A tryptophan sits amid the helices of this site, its broad ring offering a binder both a greasy surface and a hydrogen bond. It belongs to a TetR-family transcriptional regulator from Sediminispirochaeta, the target for a 64-residue minibinder. All structures and binding effects here were model predictions, and experiments might disagree.

The target: MRKSKRDYADVDNRSRIIDAATELFIKQGAQDTSLSDIARSLSISKGTLYYYYSSKADLLFDVSESYMTRISNRLLEWAKNLKKPMPADEVVGKVLKELFSAENRGKLHLYLIYESITNNEMLKKRLISAYDQWLVMIKEGLSVLMNDTEKVTEYAELLLIMITGGIVHSTLGFGPQRIDGIMSLIFSGNPA

The starting binder: MKKKKKERAKEALRIYRAALKEAKDLLKKAKDDDDDDDDIDRSKALVLLAIAFFFSYFLMFWYV

Modelled complex:
Amino acid sequence: MRKSKRDYADVDNRSRIIDAATELFIKQGAQDTSLSDIARSLSISKGTLYYYYSSKADLLFDVSESYMTRISNRLLEWAKNLKKPMPADEVVGKVLKELFSAENRGKLHLYLIYESITNNEMLKKRLISAYDQWLVMIKEGLSVLMNDTEKVTEYAELLLIMITGGIVHSTLGFGPQRIDGIMSLIFSGNPA
Amino acid sequence: MKKKKKERAKEALRIYRAALKEAKDLLKKAKDDDDDDDDIDRSKALVLLAIAFFFSYFLMFWYV
């Protein structure tokens, strides 16, 4: 039942590593930040860092999760305190801006795709499984918004393509200019 | 290490499902009541669904 001093030290060190990595990834980008850079910024050995994170991809995951949790909590507080009606396009726009804005998040996504395609078959299989799960969750959410449409699957696949494509473009600095109009087109029932 | 990822995944999934359920309940309420603060309830439901979409993106990385 008792936790050892090592357990508490490991939690503290992991948090310090995540914070340092976050700052470096934001400042100079994930591609230009090595595990050695992070260890140096914390004045710890590479071996100590490797004990917590055996790869840059593993560290990027934890950095992304910490960032996403923080943004999610802000959005939940925003929703709880909402006192005026807000148009659907404004709500979607705000959330898409959060999805597209974090440079480390888009770069993490692209880094994982690149690694899965070029170097890591296990990561590729896991990433495909992750996209399958994401599609299931998109369909669940769309089913709440769309009354009894037979096209939920097609809309979910369209959204998945659009959001992942939007992340790529935003990471390049070529983000979509017409998010509100695109969302209105998709959900208005006004096909192209 | 991996245990902490699983605990954070469980919490994220719980938040996702709670937001989805609350959005469904708000949309039912707005449809049943017809007036007054219906537009606010619909707006809250949309924000909750947008949060659920955001969490679905986050949860994707936990299957990797």
């Amino acid at each position: 039942m008792r936790k050892s001093k090592r357990d508490y030290a490991d939690v503290d060190n992991r948090s310090r590593i995540i914070d340092a990595a976050t700052e470096l990834f934001i400042k100079q980008g994930a591609q230009d930040t090595s595990l050695s850079d992070i260890a140096r910024s914390l004045s710890i050995s590479k071996g100590t860092l490797y004990y917590y994170y055996s790869s840059k991809a593993d560290l990027l995951f934890d950095v992304s999760e910490s960032y996403m949790t923080r943004i999610s909590n802000r959005l939940l507080e925003w929703a709880k305190n909402l006192k005026k009606p807000m148009p659907a396009d404004e709500v979607v726009g705000k959330v898409l801006k959060e999805l597209f804005s974090a440079e480390n998040r888009g770069k993490l996504h692209l880094y994982l795709i690149y690694e899965s395609i070029t170097n890591n078959e296990m990561l590729k299989k896991r990433l495909i499984s992750a996209y399958d799960q994401w599609l299931v969750m998109i369909k669940e959410g769309l089913s709440v918004l769309m009354n009894d449409t037979e096209k939920v699957t097609e809309y979910a696949e369209l959204l998945l393509i659009m959001i992942t494509g939007g992340i790529v473009h935003s990471t390049l600095g070529f983000g979509p200019q017409r998010i509100d109009g695109i969302m209105s087109l998709i959900f208005s029932g006004n096909p192209a | 290490m991996k245990k902490k990822k699983k605990e954070r995944a469980k919490e994220a999934l719980r938040i996702y499902r709670a937001a989805l359920k609350e959005a469904k309940d708000l949309l039912k309420k707005a449809k049943d009541d017809d007036d007054d603060d219906d537009d606010i309830d619909r707006s809250k439901a949309l924000v909750l669904l947008a949060i659920a979409f955001f969490f679905s993106y986050f949860l994707m990385f936990w299957y990797v």

The binder's second helix made most of the contacts, with its first helix alongside. Each step mutated the template, meaning the best design so far.

The first step put arginine in place of Phe54 and threonine in place of Tyr57. Phe54 had nestled among the target's Met68, Ile71, Val95 and Leu99, while Tyr57 lay against its Trp134 and hydrogen-bonded to its His109. If both mutations were made, the binder was predicted to bind far worse. No reliable pose emerged, plausibly because a charge had entered a greasy pocket just as a large anchoring ring was lost.

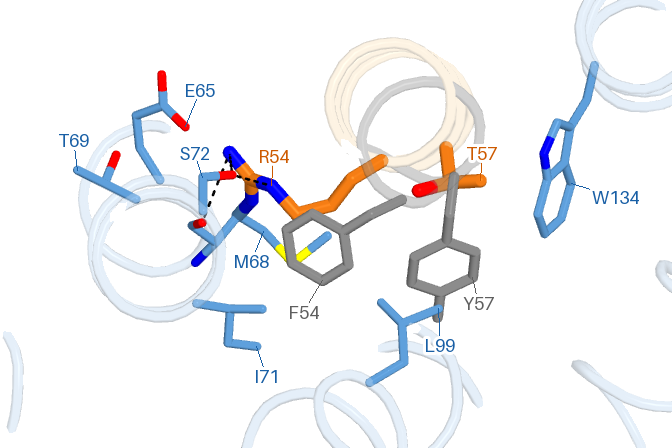
Arginine in place of Phe54 and threonine in place of Tyr57 near the target's Met68, Leu99 and Trp134, with old side chains gray, new ones orange and target residues blue. Each close-up shows one of several predicted models, with close polar atoms joined by dashes; the text counts only contacts that most of the models share.

Next came isoleucine in place of Met1, which had no steady contact, and phenylalanine in place of Leu46, which touched the target's Ala88, Val91 and Leu145. With these included, the binder was expected to track the template closely. The ring reached the target's Val92 and Val95, but the pose shifted and the binder's Tyr16 lost its hydrogen bonds, perhaps cancelling any gain. Neither mutation was kept.

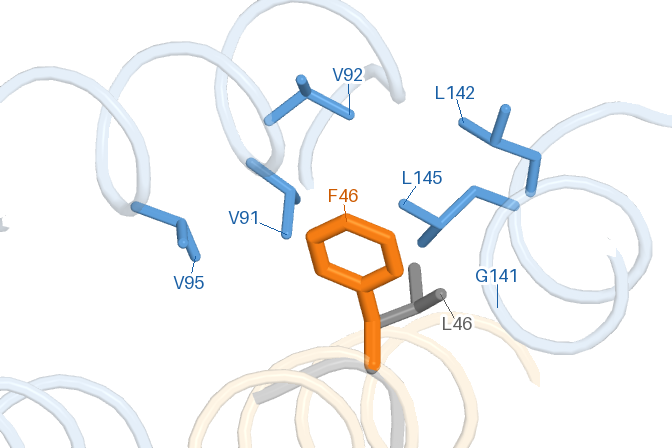
Phenylalanine in place of Leu46 near the target's Val91, Val95 and Leu145, with the old binder laid onto the new pose.

Histidine then went in place of both Phe61 and Trp62 of the binder. The former had rested on the target's Leu108, His109 and Leu112, and the latter grazed its Glu65. Seemingly, the variant's predicted affinity matched the template's, and the template stayed. His61 gave up the target's Leu112 but hydrogen-bonded to its Arg105, possibly an even trade.

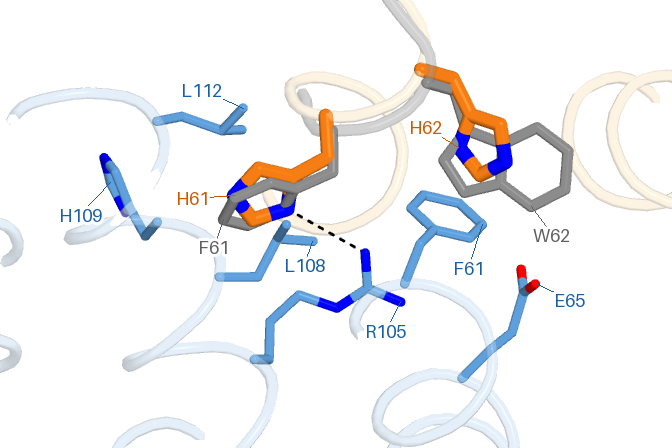
Histidine in place of the binder's Phe61 and Trp62, near the target's Glu65, Arg105 and His109.

The fourth step tried phenylalanine in place of Leu20, which brushed the target's Glu140, Gly141 and Val144, and tryptophan in place of Ile40, which met its loop at Lys84 and Pro85. With these present, modelled binding was weaker than the template's. The complex had no dependable pose, and either larger ring might have crowded its surroundings.

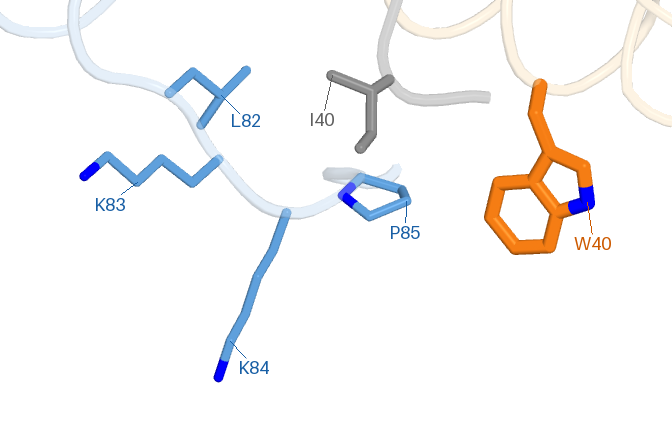
Tryptophan in place of Ile40, overlaid on the template's pose near the target's Lys84 and Pro85.

Serine in place of Ile40, at that same loop, came with leucine in place of Met60, which lay on the target's Ala130, Tyr131 and Trp134. The predicted effect on target engagement was a large drop, with no convincing pose. Serine may have offered the loop too little surface, or branched leucine may have fitted poorly where flexible methionine had been.

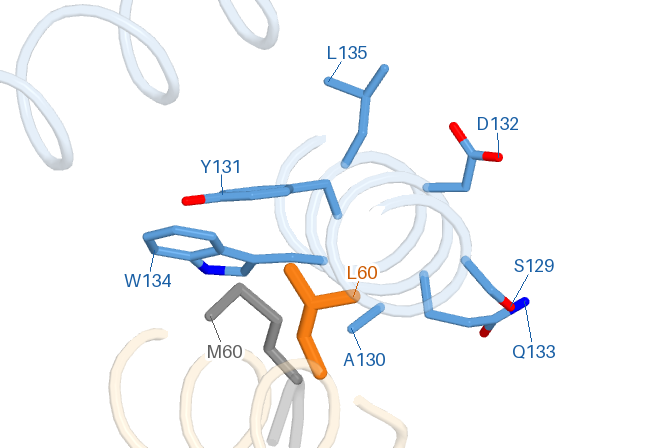
Leucine in place of Met60, overlaid on the template's pose near the target's Ala130, Tyr131 and Trp134.

The sixth step put valine in place of Leu49, a neighbour of the target's Val144 and Leu145, and isoleucine in place of Phe53, which leaned on its Ile138. If both were made, the binder was predicted to bind better, and this became the template. Those contacts survived, and both Val49 and the binder's Leu20 now sat against the target's Gly141. Smaller hydrophobic side chains may have let the helices settle closer.

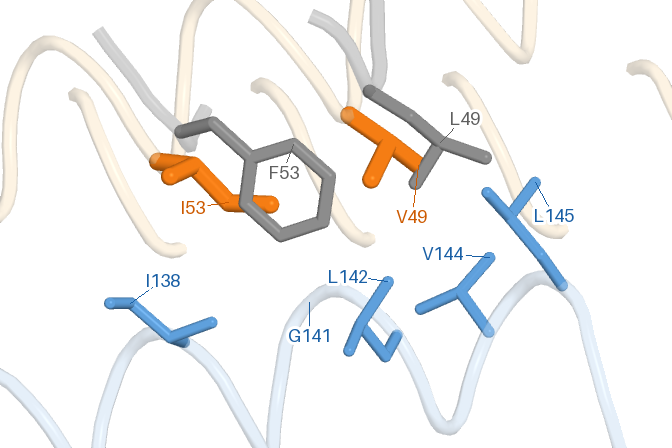
Isoleucine in place of Phe53 and valine in place of Leu49, near the target's Ile138, Gly141 and Val144.

Arginine in place of Ser43 was paired with tyrosine in place of Leu46. The serine had hydrogen-bonded to the backbone of the target's Met86, and the leucine adjoined its Ala88, Val91 and Leu145. With this pair included, the binder was expected to fall far short of the template, and no credible pose appeared. Since phenylalanine had been tolerated at 46, suspicion fell on burying tyrosine's hydroxyl or squeezing arginine into serine's space.

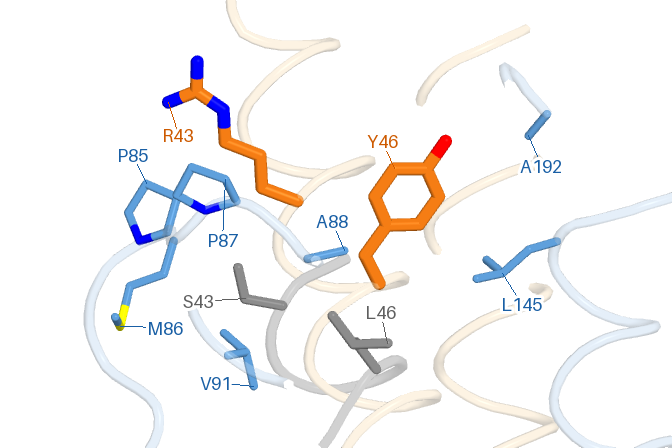
Tyrosine in place of Leu46 and arginine in place of Ser43, near the target's Met86, Val91 and Leu145.

The eighth step brought phenylalanine in place of Ile40, then touching the target's Lys83, Lys84 and Pro85, and serine in place of Tyr63, which lay on its Ala130 and Gln133. The variant's computed affinity came out higher, making it the template. Phe40 reached the target's Leu82, Ser63 made only glancing contact, and the binder's Phe54 gained the target's Ser72 and Leu75. Phenylalanine may have suited the loop by covering more than serine with less bulk than tryptophan, though each had come with another mutation.

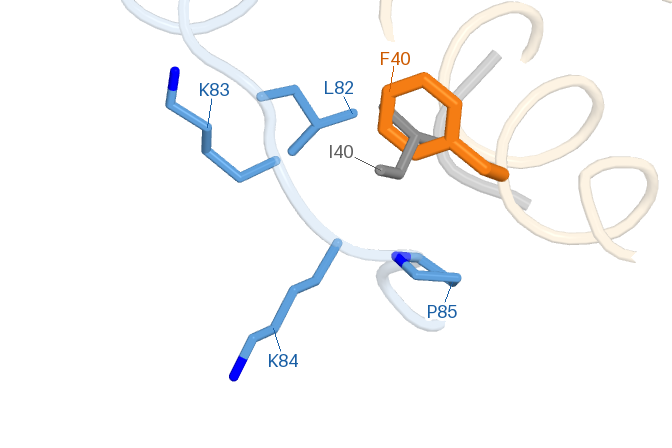
Phenylalanine in place of Ile40, beside the target's Leu82, Lys83, Lys84 and Pro85.

Then came asparagine in place of Ala45, which skimmed the target's Leu145, and methionine in place of Leu59, which rested on its Met137. With these present, predicted binding was far weaker than the template's, and the pose was uncertain. Asparagine is more polar and less helix-friendly than alanine, so it may have disturbed the binder's fold.

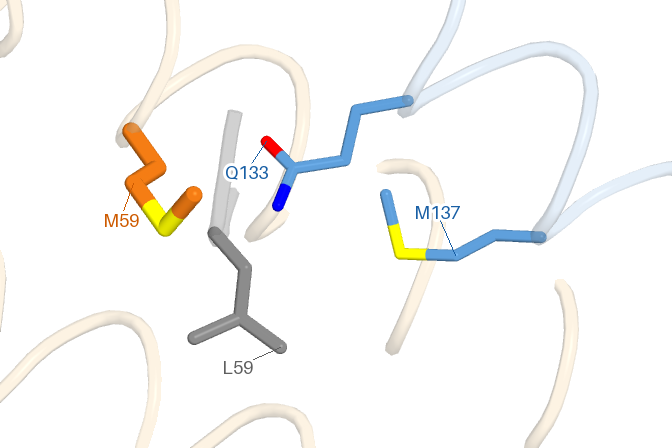
Methionine in place of Leu59, near the target's Gln133 and Met137.

The tenth step put threonine in place of Ile15, lightly touching the target's Leu76, and glycine in place of Ser56, which hydrogen-bonded to its Trp134. Modelled engagement of the target fell sharply. The hydrogen bond vanished, Thr15 found no steady partner, and the pose shifted, bringing the binder's Lys5 near the like-charged target Arg126. Glycine probably also loosened the helix.

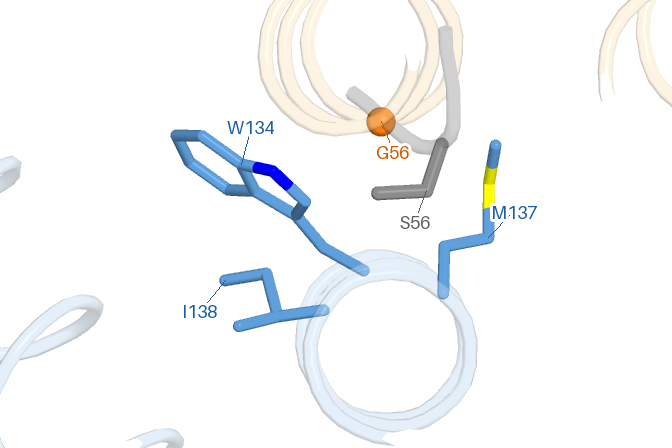
Glycine in place of Ser56, near the target's Trp134, Met137 and Ile138.

Glutamate in place of Leu20, by now snug against the target's Glu140, Gly141 and Val144, accompanied serine in place of Ala45, at the fringe of its Leu145. If both were made, the binder was predicted to bind far worse, without a settled pose. Glutamate might have been repelled by the target's Glu140, and position 45 had again turned polar.

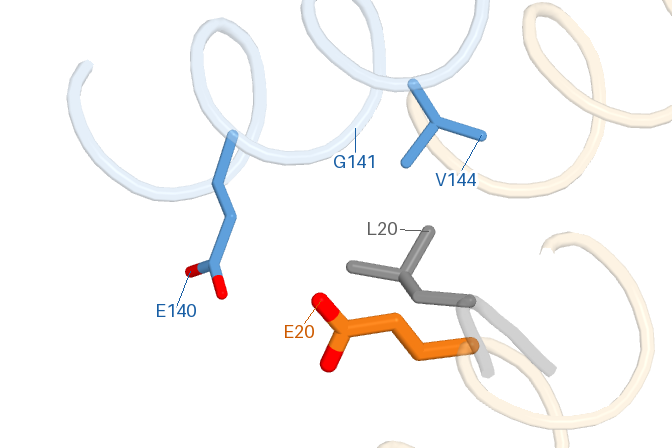
Glutamate in place of Leu20, overlaid on the template's pose near the target's Glu140, Gly141 and Val144.

The twelfth step tried alanine in place of Ile51, which covered the target's Leu75 and Leu76, and aspartate in place of Tyr57, the ring between its His109 and Trp134. Carrying these, the binder was expected to underperform the template badly. Asp57 formed a salt bridge with the target's Arg105 but lost its Leu99, His109 and Ile167, while Ala51 lost its Leu75. An ion pair apparently could not replace so much packing.

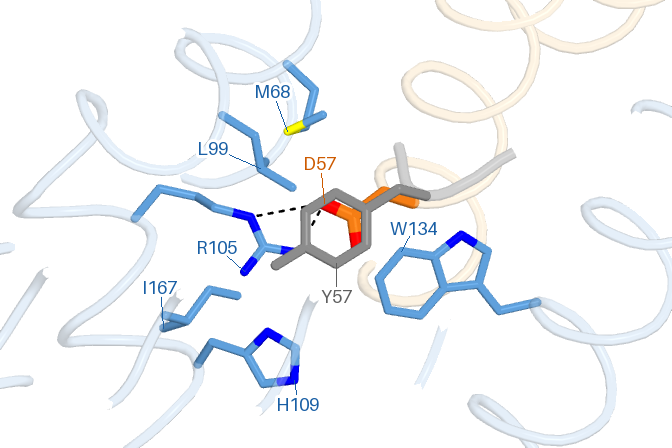
Aspartate in place of Tyr57, among the target's Arg105, His109 and Trp134.

Valine in place of Asp39, beside the target's Pro85, came with phenylalanine in place of Trp62, beside the target's Phe61 and Glu65. The variant's predicted affinity was about the same, and the template stayed. Both newcomers kept the old partners, suggesting undemanding positions at the rim.

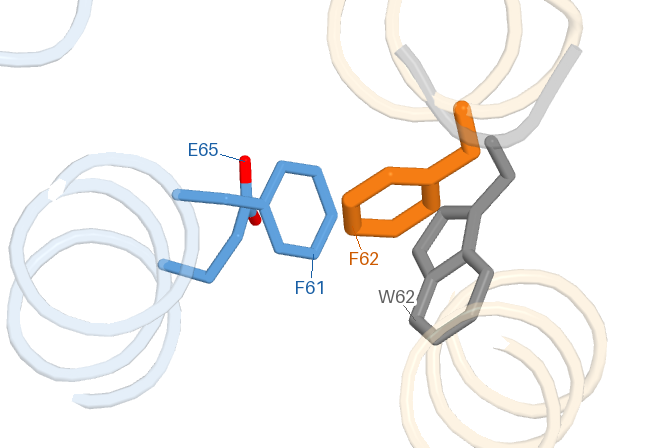
Phenylalanine in place of Trp62, near the target's Phe61 and Glu65.

The fourteenth step put valine in place of Leu20, over the target's Gly141 and Val144, and leucine in place of Lys44, which grazed its Ala79 and Leu82. With these present, computed binding was far weaker, and no trustworthy pose remained. Larger, charged and smaller replacements for Leu20 had now all accompanied losses, hinting that leucine's shape mattered, although none was tested alone.

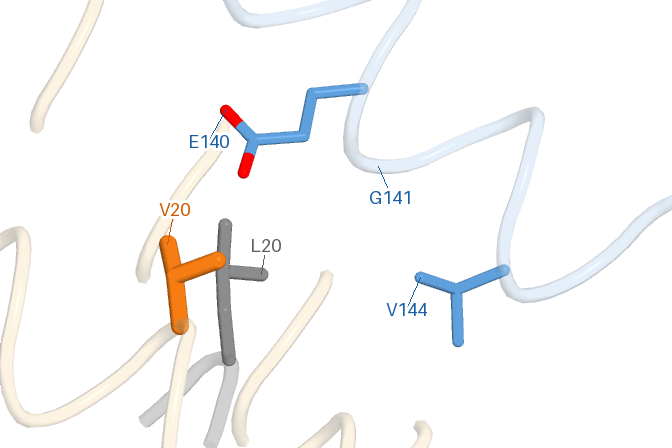
Valine in place of Leu20, near the target's Glu140, Gly141 and Val144.

Serine in place of Lys4, which had no steady contact, was combined with isoleucine in place of Leu59, on the target's Met137. Predicted engagement improved, and the variant became the template. Ser4 stayed free, Ile59 kept the same partner, and the binder's Phe61 lost the target's Leu112, so the contacts did not explain the gain.

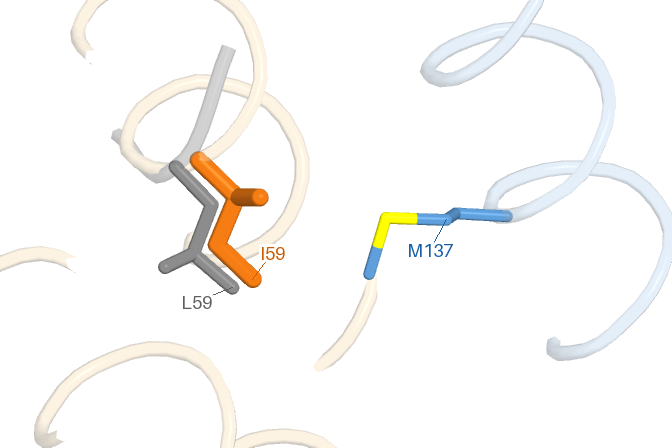
Isoleucine in place of Leu59, beside the target's Met137.

The sixteenth step brought phenylalanine in place of Tyr16, which hydrogen-bonded to the target's Glu140 and Met137 backbone, and lysine in place of Phe58, which lay on its Met68. If both were made, the binder was predicted to bind better, and both were carried forward. Phe16 shed the hydrogen bonds but stayed on the target's Met137. Lys58 still touched the target's Met68 and formed a salt bridge with its Glu65, as the binder's Arg8 lost its own bridge there. Lysine's greasy stem and charged tip plausibly suited this mixed surface.

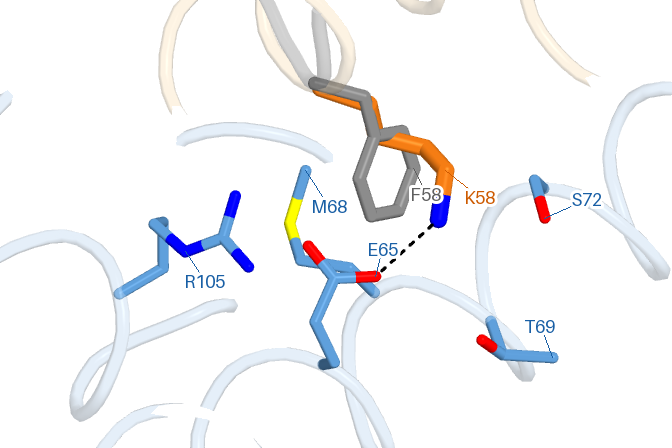
Lysine in place of Phe58, near the target's Glu65 and Met68.

Lysine in place of Glu7, which had no steady partner, came with leucine in place of Trp62, still against the target's Phe61 and Glu65. With these included, the binder was expected to keep pace with the template, and neither was adopted. Leu62 held the same contacts, suggesting no ring was needed, while Lys7 approached the target's like-charged Lys3.

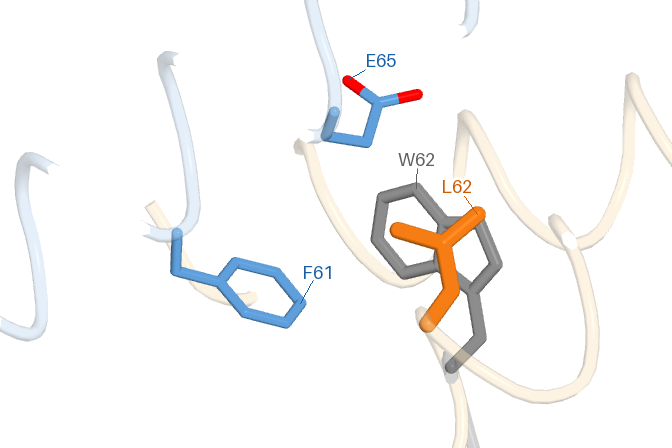
Leucine in place of Trp62, near the target's Phe61 and Glu65.

The best design was the one from step sixteen, predicted to bind far better than the start and with a confidently modelled interface. It carried Ser4, Phe16, Phe40, Val49, Ile53, Lys58, Ile59 and Ser63.

Its sequence: MKKSKKERAKEALRIFRAALKEAKDLLKKAKDDDDDDDDFDRSKALVLVAIAIFFSYKIMFWSV

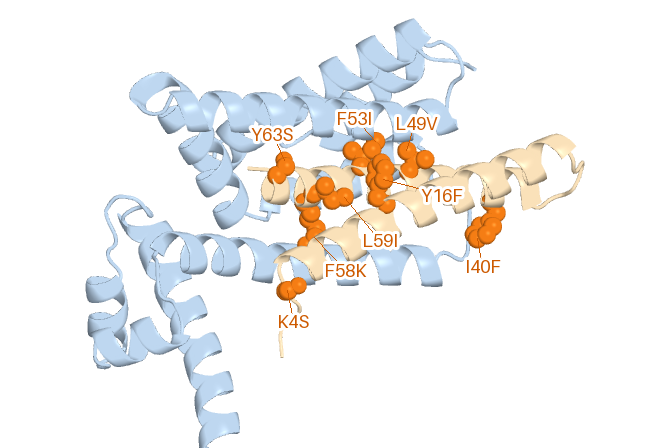
The final complex, with the target pale blue, the binder pale orange and side chains that differ from the start as orange spheres.

Although mutations always came in pairs, the predictions favored a consistent pattern. At its center were large aromatics: the binder's Phe54 in the hydrophobic pocket around the target's Met68 and Leu99, and its Tyr57 against the target's His109 and Trp134. The binder's Ser56 hydrogen-bonded to that tryptophan, with Ile51 and Met60 adding greasy contact along the helix. Compact hydrophobic side chains at binder positions 49 and 53, with leucine at 20, suited the target's stretch from Ile138 to Leu145.

Toward the ends, the predictions favored the binder's Phe40 and small Ser43 at the target's loop, and its Lys58 beside the target's Glu65, while binder position 62 accepted varied side chains. They argued against charge or lost bulk at the binder's aromatic anchors, glycine at 56, polar residues at 45 and replacing Leu20.